# Designing an antibody Fv against an Actinomycetes acyl carrier protein

Target sequence: MTLQPTTSPLDVEELRAVVADALELPVEEVTDDARFKEDLDVDSLISLEIAVRIEEQYGIRIDDSDLADLGSFRRIAELVRDRVASRSAA

Starting Fv (residues tagged HC or LC and numbered sequentially per chain, with untagged residues belonging to the target): VH: EVQLVESGGGLVQPGRSLRLSCTTSGFTFNEYSMSWFRQAPGKGLEWVGFILSKTFGYTAEYAAFVKGRFTISRDDSRSIAYLQMTSLKPEDTAVYYCSRPPQKDYDKNYWGQGTLVTVSS VL: DILMTQTPLSLSVTPGQPASISCKSSQSLLKGKGDTYLYWYLQKPGQSPQLLIYEASNRASGVPERFSGSGSGTDFTLKIRRVEAEDVGVYYCMQSSQLPPTFGQGTKVEIK

Structure prediction before any mutation:
């Protein structure tokens, strides 16, 4: 008799790597609360590249209205988790 | 063509266990969440739970009325989702459906034909 | 849990006439800008449910243009511009803005 298997949460570090690659920055610099424009000096238009990569990797849709909210990794992770749950429950 | 086929339903006595299978084909199963719903005879639809893909760590969520009694799992190598039901009650009598939720292809949603579970003395 | 209330629960329609179904949620379904996880399903007699409308107002793949969804916040409507015989069945609204997703009681549509 085996123990009930544990499930992993969203692989947040995999997501961080995707975002860091899109930003062309070391993953170590993409902390949860680092603001991409203000703290990391990233062009605000990079949010389109981030959105495309997230849509392809995670199978969710990111609308133009979401782009203004993709200013930090924490906000991105919240969006992904939330969108996946709402769509999976449908 | 996407297909989902539930199996494993039947008549069982209260307190017993039953495992339902959702056999799928026609899409890349390991990329999708899978959901279970049920519908008691003559009643409306009710969500049972879902299991996310490997990308999201196979996280599963459950309706309160089944939490602790039902377990959703999946076998990506065989493209099958499972609903393990234990401690069955007469209130669990329903047609059980598996479903592939709208996700990246947000305008498409697929359901199996359902399998009837009857819990009765 | 978010309670979903459908009205009417039963609707008898002459072919070619319009039909309208209301769905009200006990809490706002708004999630971020433009995100409203409100869905409409049709279950035809003897069949599994099928998706008609996703995210309040968008027709699912293959759904005829006579079906439309509208609304936001707590009040939602499904309209069938001209009911056809193949439209009979039970219509359900469902929210997935928060877990657990919840369905309305269903609206049975039949031809008189």
């Amino acid at each position: 008799m085996t123990l009930q298997p544990t499930t992993s949460p969203l692989d947040v570090e995999e997501l961080r790597a995707v975002v860091a690659d899109a930003l062309e920055l070391p993953v170590e610099e993409v902390t949860d609360d680092a603001r991409f424009k203000e703290d990391l000096d990233v062009d605000s238009l990079i949010s389109l590249e981030i959105a495309v990569r997230i849509e392809e990797q995670y199978g969710i849709r990111i609308d133009d209205s979401d782009l203004a909210d993709l200013g930090s990794f924490r906000r991105i992770a919240e969006l992904v988790r939330d969108r996946v749950a709402s769509r999976s429950a449908a | 063509e996407v297909q989902l086929v539930e199996s494993g339903g039947g008549l069982v006595q209260p307190g017993r266990s039953l495992r339902l299978s959702c056999t799928t084909s026609g899409f890349t199963f390991n990329e999708y969440s899978m959901s279970w719903f049920r519908q008691a005879p003559g009643k409306g639809l009710e969500w049972v739970g879902f299991i996310l893909s490997k990308t999201f760590g196979y996280t599963a969520e459950y309706a309160a009325f089944v939490k602790g009694r039902f377990t959703i799992s999946r076998d990506d190598s065989r493209s099958i989702a499972y609903l393990q039901m234990t401690s069955l009650k007469p209130e669990d009598t329903a047609v059980y459906y598996c479903s592939r939720p709208p996700q990246k292809d947000y305008d498409k949603n697929y359901w199996g034909q359902g399998t009837l579970v009857t819990v009765s003395s | 849990d978010i309670l979903m209330t459908q009205t009417p629960l039963s609707l008898s329609v002459t072919p070619g006439q319009p039909a309208s179904i209301s769905c009200k949620s006990s809490q706002s379904l708004l999630k971020g800008k433009g995100d409203t996880y409100l869905y409409w399903y049709l279950q035809k007699p003897g069949q599994s449910p099928q998706l008609l409308i996703y995210e309040a107002s968008n027709r699912a793949s293959g759904v005829p243009e006579r079906f439309s969804g509208s609304g936001s916040g707590t009040d939602f409507t499904l309209k069938i511009r001209r009911v056809e015989a193949e439209d009979v069945g039970v219509y359900y609204c469902m929210q997935s803005s928060q877990l657990p997703p919840t369905f309305g009681q269903g609206t049975k549509v039949e031809i008189k």

All structures and binding effects here are computed rather than measured.

## Design 1

Predicted gain, loss or no change from HC T55H?

Result: Essentially no change. In CDR-H2, threonine packs against target Y58. Histidine keeps that contact and adds packing and hydrogen bonds with Q57, but HC Q103 loses its backbone hydrogen bond to R87, perhaps offsetting the additions. The starting design remains the template.

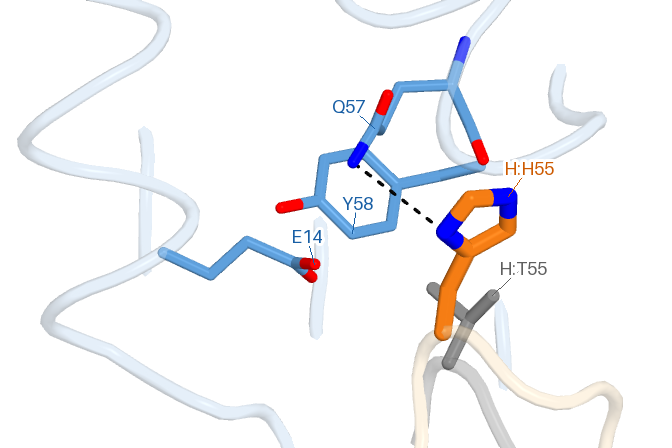
HC T55H near target E14, Q57 and Y58, with the old side chain gray, the new one orange and the target's residues blue. Only one of the repeated predictions is pictured each time, with dashes for its possible hydrogen bonds; some don't hold up in repeat predictions, and the text doesn't count them.

## Design 2

Would you expect HC Y58K to loosen the binder's hold?

Result: No, the predicted hold is about the same. This CDR-H2 tyrosine has no steady target contact to lose, and lysine's packing against T6 apparently adds little. The template stays.

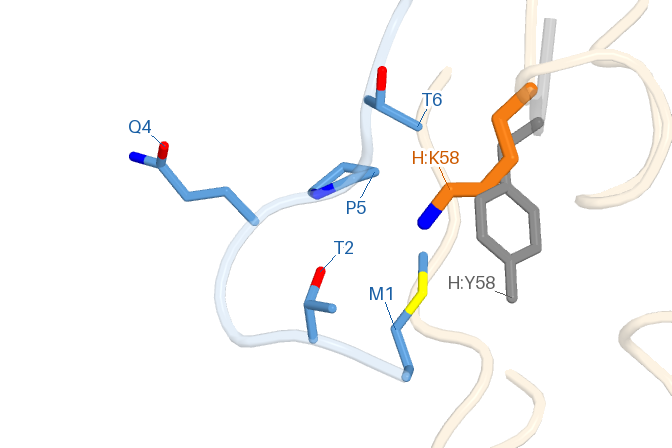
HC Y58K near target Q4, P5 and T6.

## Design 3

After HC Y58V, how well is the Fv predicted to bind?

Result: Probably about as well as before, so the template stands. Like tyrosine, valine makes no steady contact. Aromatic, charged and small branched side chains all fare alike, suggesting a peripheral position.

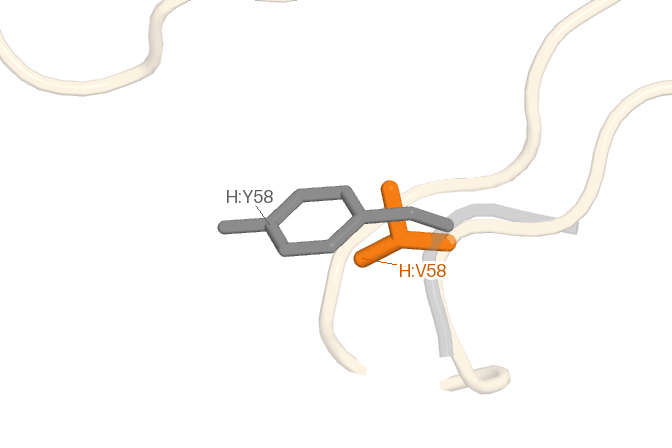
HC Y58V, with the old binder laid onto the new pose and no target residue close enough to draw.

## Design 4

Is HC S33L/G57Y with LC E55D/S96V likely to harm binding?

Result: Yes, it is predicted to be very harmful, and is dropped. No reliable binding arrangement emerges. In the template, HC S33 hydrogen-bonds to S88, LC S96 hydrogen-bonds to S86, LC E55 pairs with R87, and HC G57 only grazes the target. Bulkier, greasy replacements may crowd the serine sites, but no single mutation can be blamed.

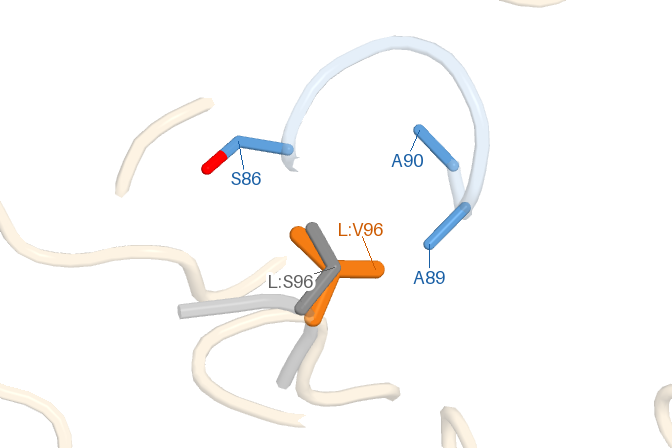
LC S96V near target S86, A89 and A90.

## Design 5

In short, what is the expected effect of HC P101K?

Result: Expected to diminish binding greatly. This CDR-H3 proline packs against S88, and with lysine the Fv finds no convincing placement. A long, charged chain may fit poorly here, or the loop may need proline's rigidity. Proline stays.

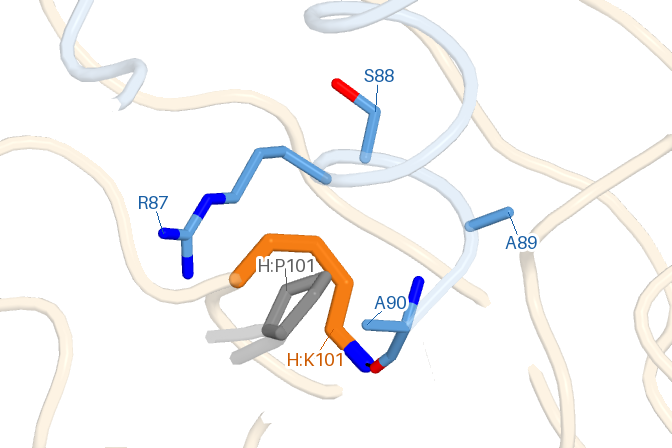
HC P101K near target R87, S88, A89 and A90.

## Design 6

Predicted gain, loss or no change from HC G57S?

Result: Essentially no change. In CDR-H2, glycine skims T7, S8 and P9, whereas serine brushes D11, and HC F56 loses contact with V80. Serine seems too short to gain a useful grip and is not kept.

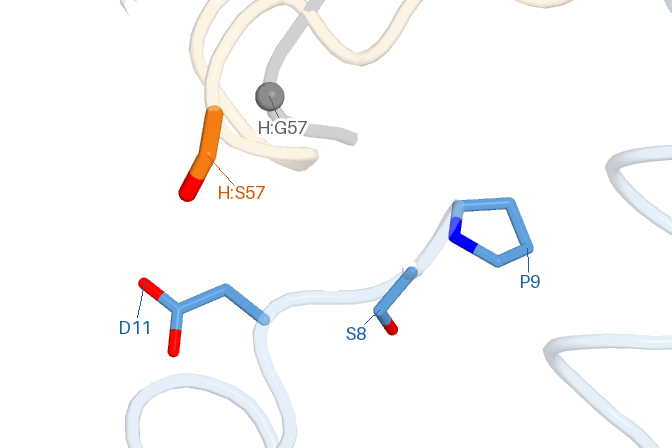
HC G57S near target S8, P9 and D11.

## Design 7

Would you expect HC S33M/T55S/F56P/P101G to loosen the hold?

Result: Yes, the predicted hold loosens sharply, and the template stays. The complex can no longer be modelled with confidence. The mutations replace two residues touching S88, one touching target Y58, and the phenylalanine nestled against L10, Y58, V80 and V84. Lost packing and altered loop shapes are plausible causes, but cannot be separated.

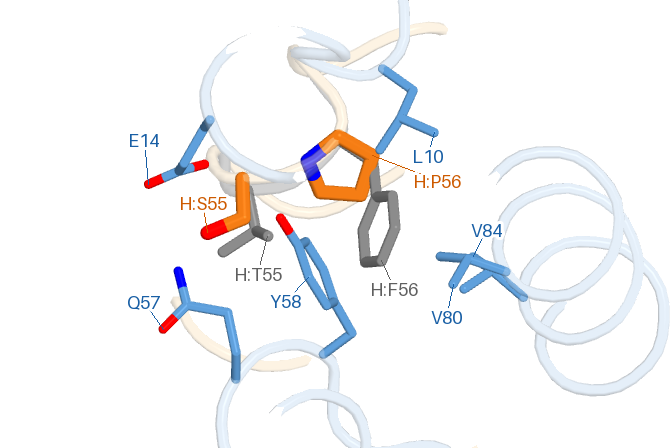
HC F56P/T55S, laid onto the earlier design's pose, near target L10, Y58, V80 and V84.

## Design 8

After LC K31S, how well is the Fv predicted to bind?

Result: Probably about as well as before. The CDR-L1 lysine forms a salt bridge with D82 and a hydrogen bond with S86, while serine makes no steady contact. These bonds may be worth little because water competes for the same groups. The template retains lysine.

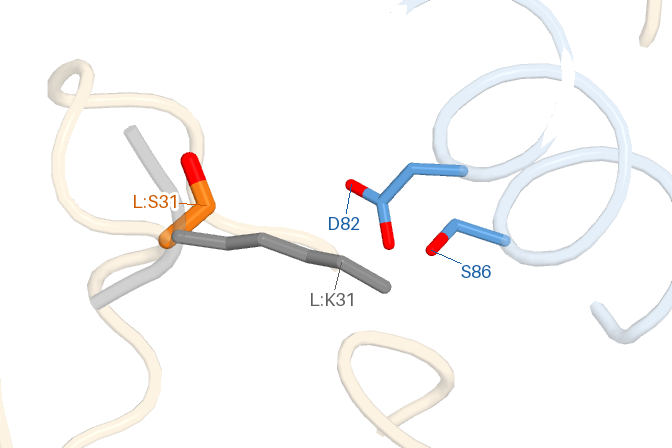
LC K31S near target D82 and S86.

## Design 9

Is HC F50I/G57P with LC Y37D/S97A likely to harm binding?

Result: Yes, the predicted harm is large, and the set is discarded. No dependable complex emerges. Gone are the HC F50 ring against S88 and A89 and the LC Y37 ring against R83 and S86, while the other two positions had only glancing contacts. Lost aromatic packing or a proline-constrained CDR-H2 could be responsible.

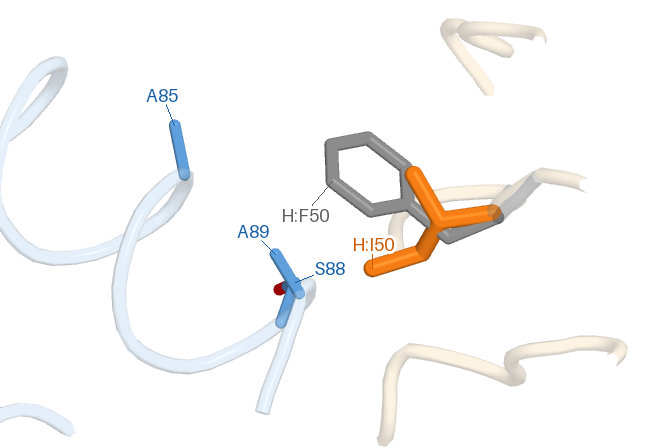
HC F50I, laid onto the earlier design's pose, near target A85, S88 and A89.

## Design 10

What is the expected effect of HC G57Y on its own?

Result: Expected to enhance binding, making this the new template. Tyrosine packs against D11, which serine only brushed. HC L52 and HC T59 now meet P9, and LC K33 meets D69. The longer reach and added packing seem to outweigh the loss of HC F56's contact with V80 and of hydrogen bonds from HC Q103 to R87 and LC K31 to S86.

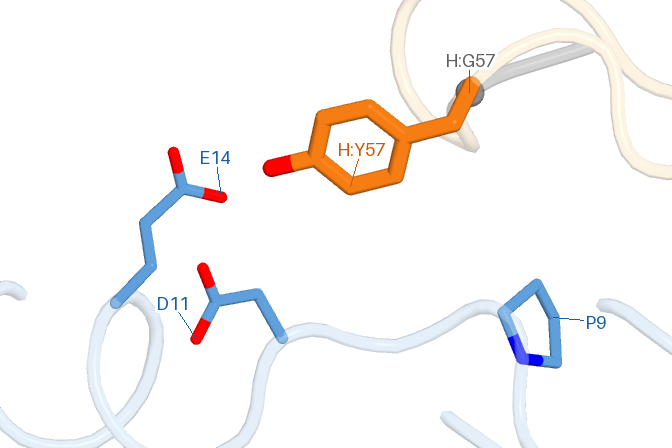
HC G57Y near target P9, D11 and E14, with the old binder laid onto the new pose.

## Design 11

Predicted gain, loss or no change from HC K104R?

Result: Essentially no change. Both long, positive side chains pack against G59 from CDR-H3, so the swap appears conservative. LC K31 regains its hydrogen bond to S86 without evident benefit. The template remains design 10.

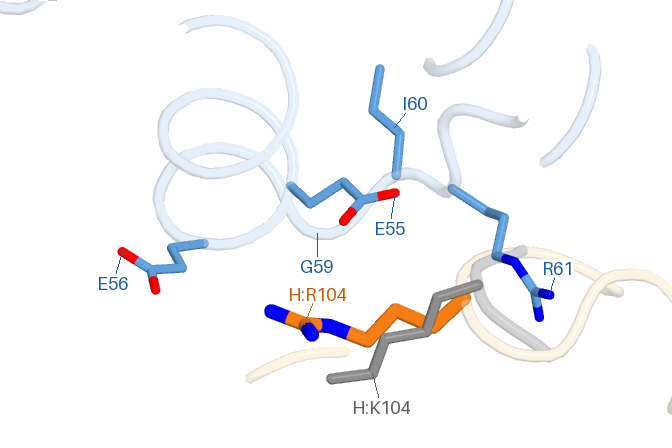
HC K104R near target E56, G59, I60 and R61.

## Design 12

Would you expect LC E55D to loosen the hold?

Result: No, it is predicted to tighten it, and joins the template. Aspartate keeps the CDR-L2 salt bridge to R87 with a shorter side chain. This may settle the arginine more favorably, since LC Y39 now hydrogen-bonds to it. Hydrogen bonds also appear from HC Y106 to R83 and LC K31 to S86. With two of design 4's mutations helping individually, suspicion there shifts toward its serine replacements.

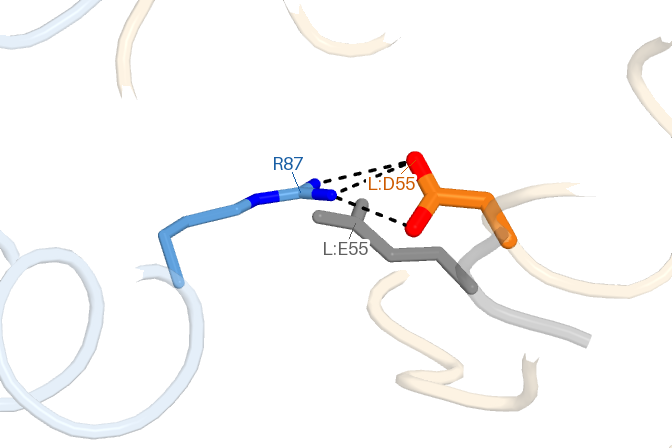
LC E55D beside target R87.

## Design 13

After LC S96D, how well is the Fv predicted to bind?

Result: Probably far less well, so serine stays. This CDR-L3 residue hydrogen-bonds with S86 and packs against A89 and A90, and aspartate leaves no credible bound arrangement. The site probably has little room for extra bulk or charge, consistent with the setback involving valine in design 4.

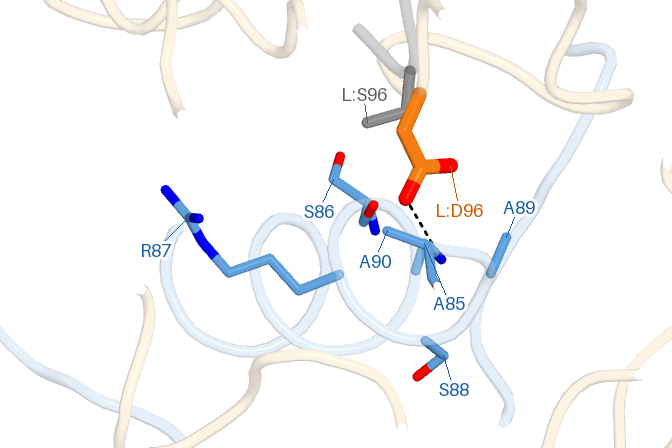
LC S96D near target S86, A89 and A90.

## Design 14

Is HC F56W likely to harm binding?

Result: Yes, it is predicted to be very harmful. Tryptophan keeps phenylalanine's contacts with target Y58 and V84, trading P9 for L10 and V80. HC L52 also loses P9, while LC D35 gains a salt bridge to R87. These contacts do not explain so large a drop, though the bigger ring may strain the fit. The template keeps phenylalanine.

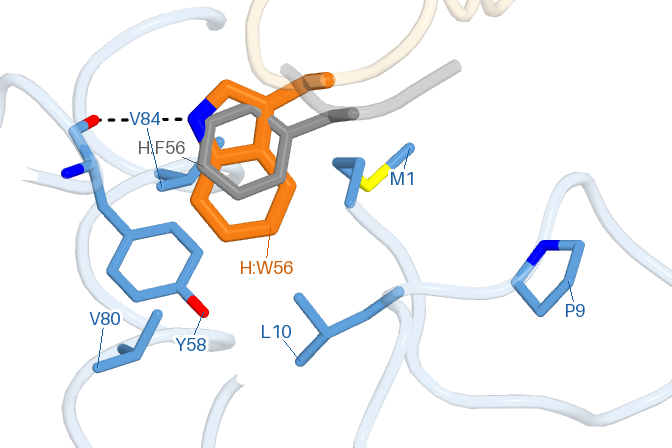
HC F56W near target P9, L10, Y58, V80 and V84.

## Design 15

What is the expected effect of HC Y57F?

Result: Expected to diminish binding, so tyrosine stays. In the current template, tyrosine both packs against D11 and hydrogen-bonds to it. Phenylalanine preserves only the packing, suggesting that the hydroxyl contributes alongside the ring.

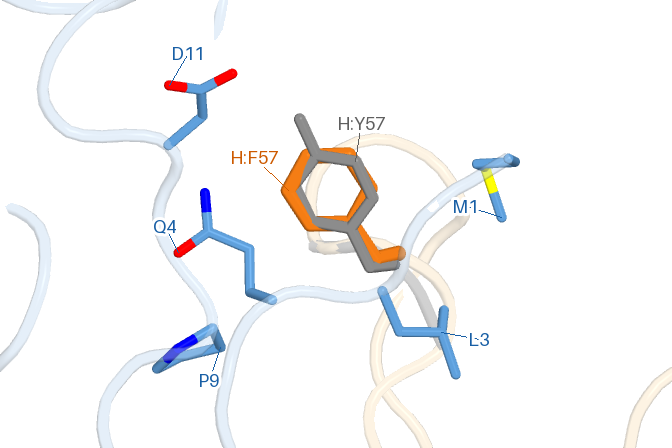
HC Y57F near target P9 and D11.

## Design 16

Predicted gain, loss or no change from HC T55H/Q103L/K104R with LC S97V?

Result: Gain, and all four enter the template. HC H55 adds a backbone hydrogen bond with D11, a hydrogen bond to E14 and packing against Q57. The other three replace residues that only grazed the target. HC L103 packs against G59, HC R104 hydrogen-bonds to the backbones of E56, Q57 and G59, and the LC V97 backbone hydrogen-bonds to S86.

Elsewhere, packing spreads to L10, I60 and S65, while HC S35 loses its bond to S88 and HC L52 leaves P9 and V84. HC T55H and HC K104R were each neutral on earlier templates, so the gain may come from the other two mutations or from the combination.

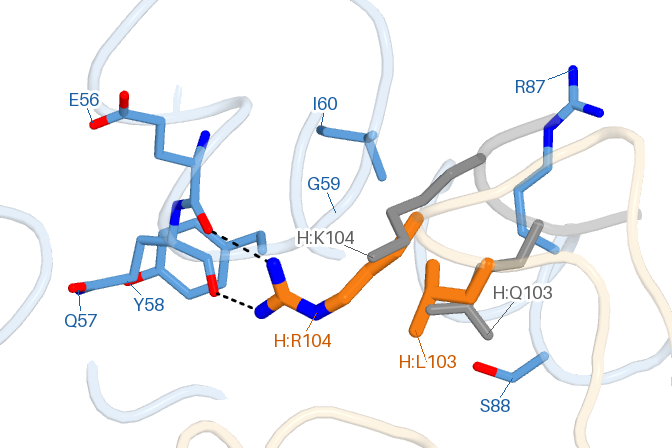
HC K104R/Q103L near target E56, Q57, G59 and I60.

## Design 17

Would you expect LC Y54I to loosen the hold?

Result: Yes, the predicted hold loosens greatly, and tyrosine stays. This framework tyrosine only grazes R61, and isoleucine only grazes R87, so the damage is probably indirect. HC L103 leaves G59, HC R104 loses its bonds to E56 and Q57, and LC D35 approaches the like-charged D66. New contacts from HC H55 to Q57 and HC F56 to V80 apparently cannot compensate. The ring may help support CDR-H3.

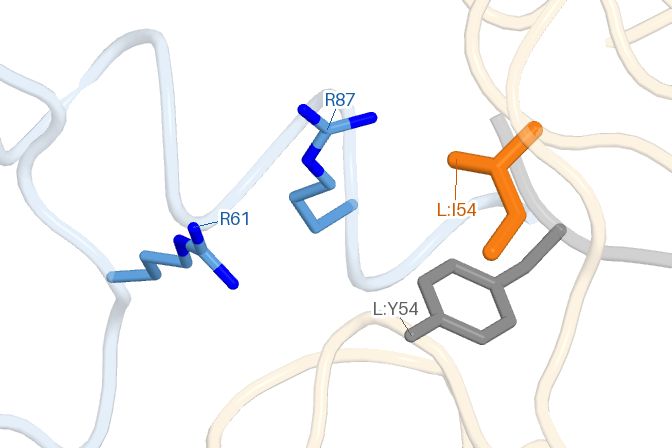
LC Y54I near target R61 and R87.

## The best design

Design 16 is the best overall, carrying HC T55H/G57Y/Q103L/K104R and LC E55D/S97V. Its interface is modelled with confidence, and it is predicted to bind far better than the starting Fv.

Final sequence: VH: EVQLVESGGGLVQPGRSLRLSCTTSGFTFNEYSMSWFRQAPGKGLEWVGFILSKHFYYTAEYAAFVKGRFTISRDDSRSIAYLQMTSLKPEDTAVYYCSRPPLRDYDKNYWGQGTLVTVSS VL: DILMTQTPLSLSVTPGQPASISCKSSQSLLKGKGDTYLYWYLQKPGQSPQLLIYDASNRASGVPERFSGSGSGTDFTLKIRRVEAEDVGVYYCMQSVQLPPTFGQGTKVEIK

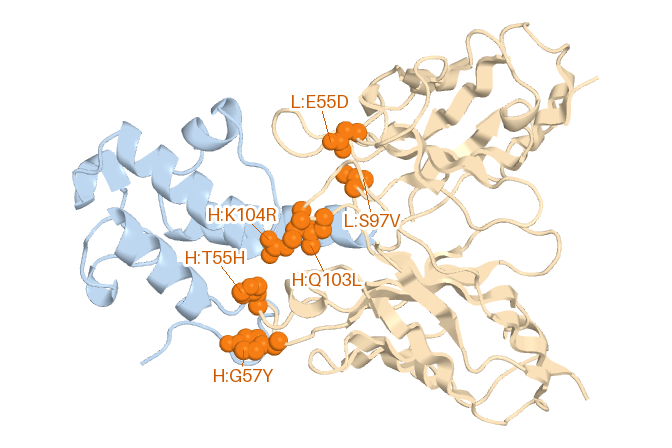
The final complex, with the target pale blue, the binder pale orange and side chains that differ from the start as orange spheres.

## What this target wants

The predictions favor a close fit around the target's C-terminal helix and tail. Keep small, neutral LC S96 at S86 and HC P101 at S88. HC S33, HC F50 and LC Y37 also line this region and are prudent to retain, though they were changed only in combinations. R87 is best met by the short acid LC D55, supported by LC D35 and LC Y39.

In CDR-H2, they favor phenylalanine at HC 56 against hydrophobic L10, Y58 and V84, and tyrosine at HC 57 for packing and hydrogen bonding with D11. HC H55, HC L103, HC R104 and LC V97 are favored as a set, with the CDR-H3 pair engaging the stretch from E56 to G59.

HC 58 and LC 31 appear tolerant of change. The predictions argue against charge at HC 101 or LC 96, a larger ring at HC 56, removing the hydroxyl at HC 57, and trading LC Y54 for isoleucine, however little that tyrosine touches the target.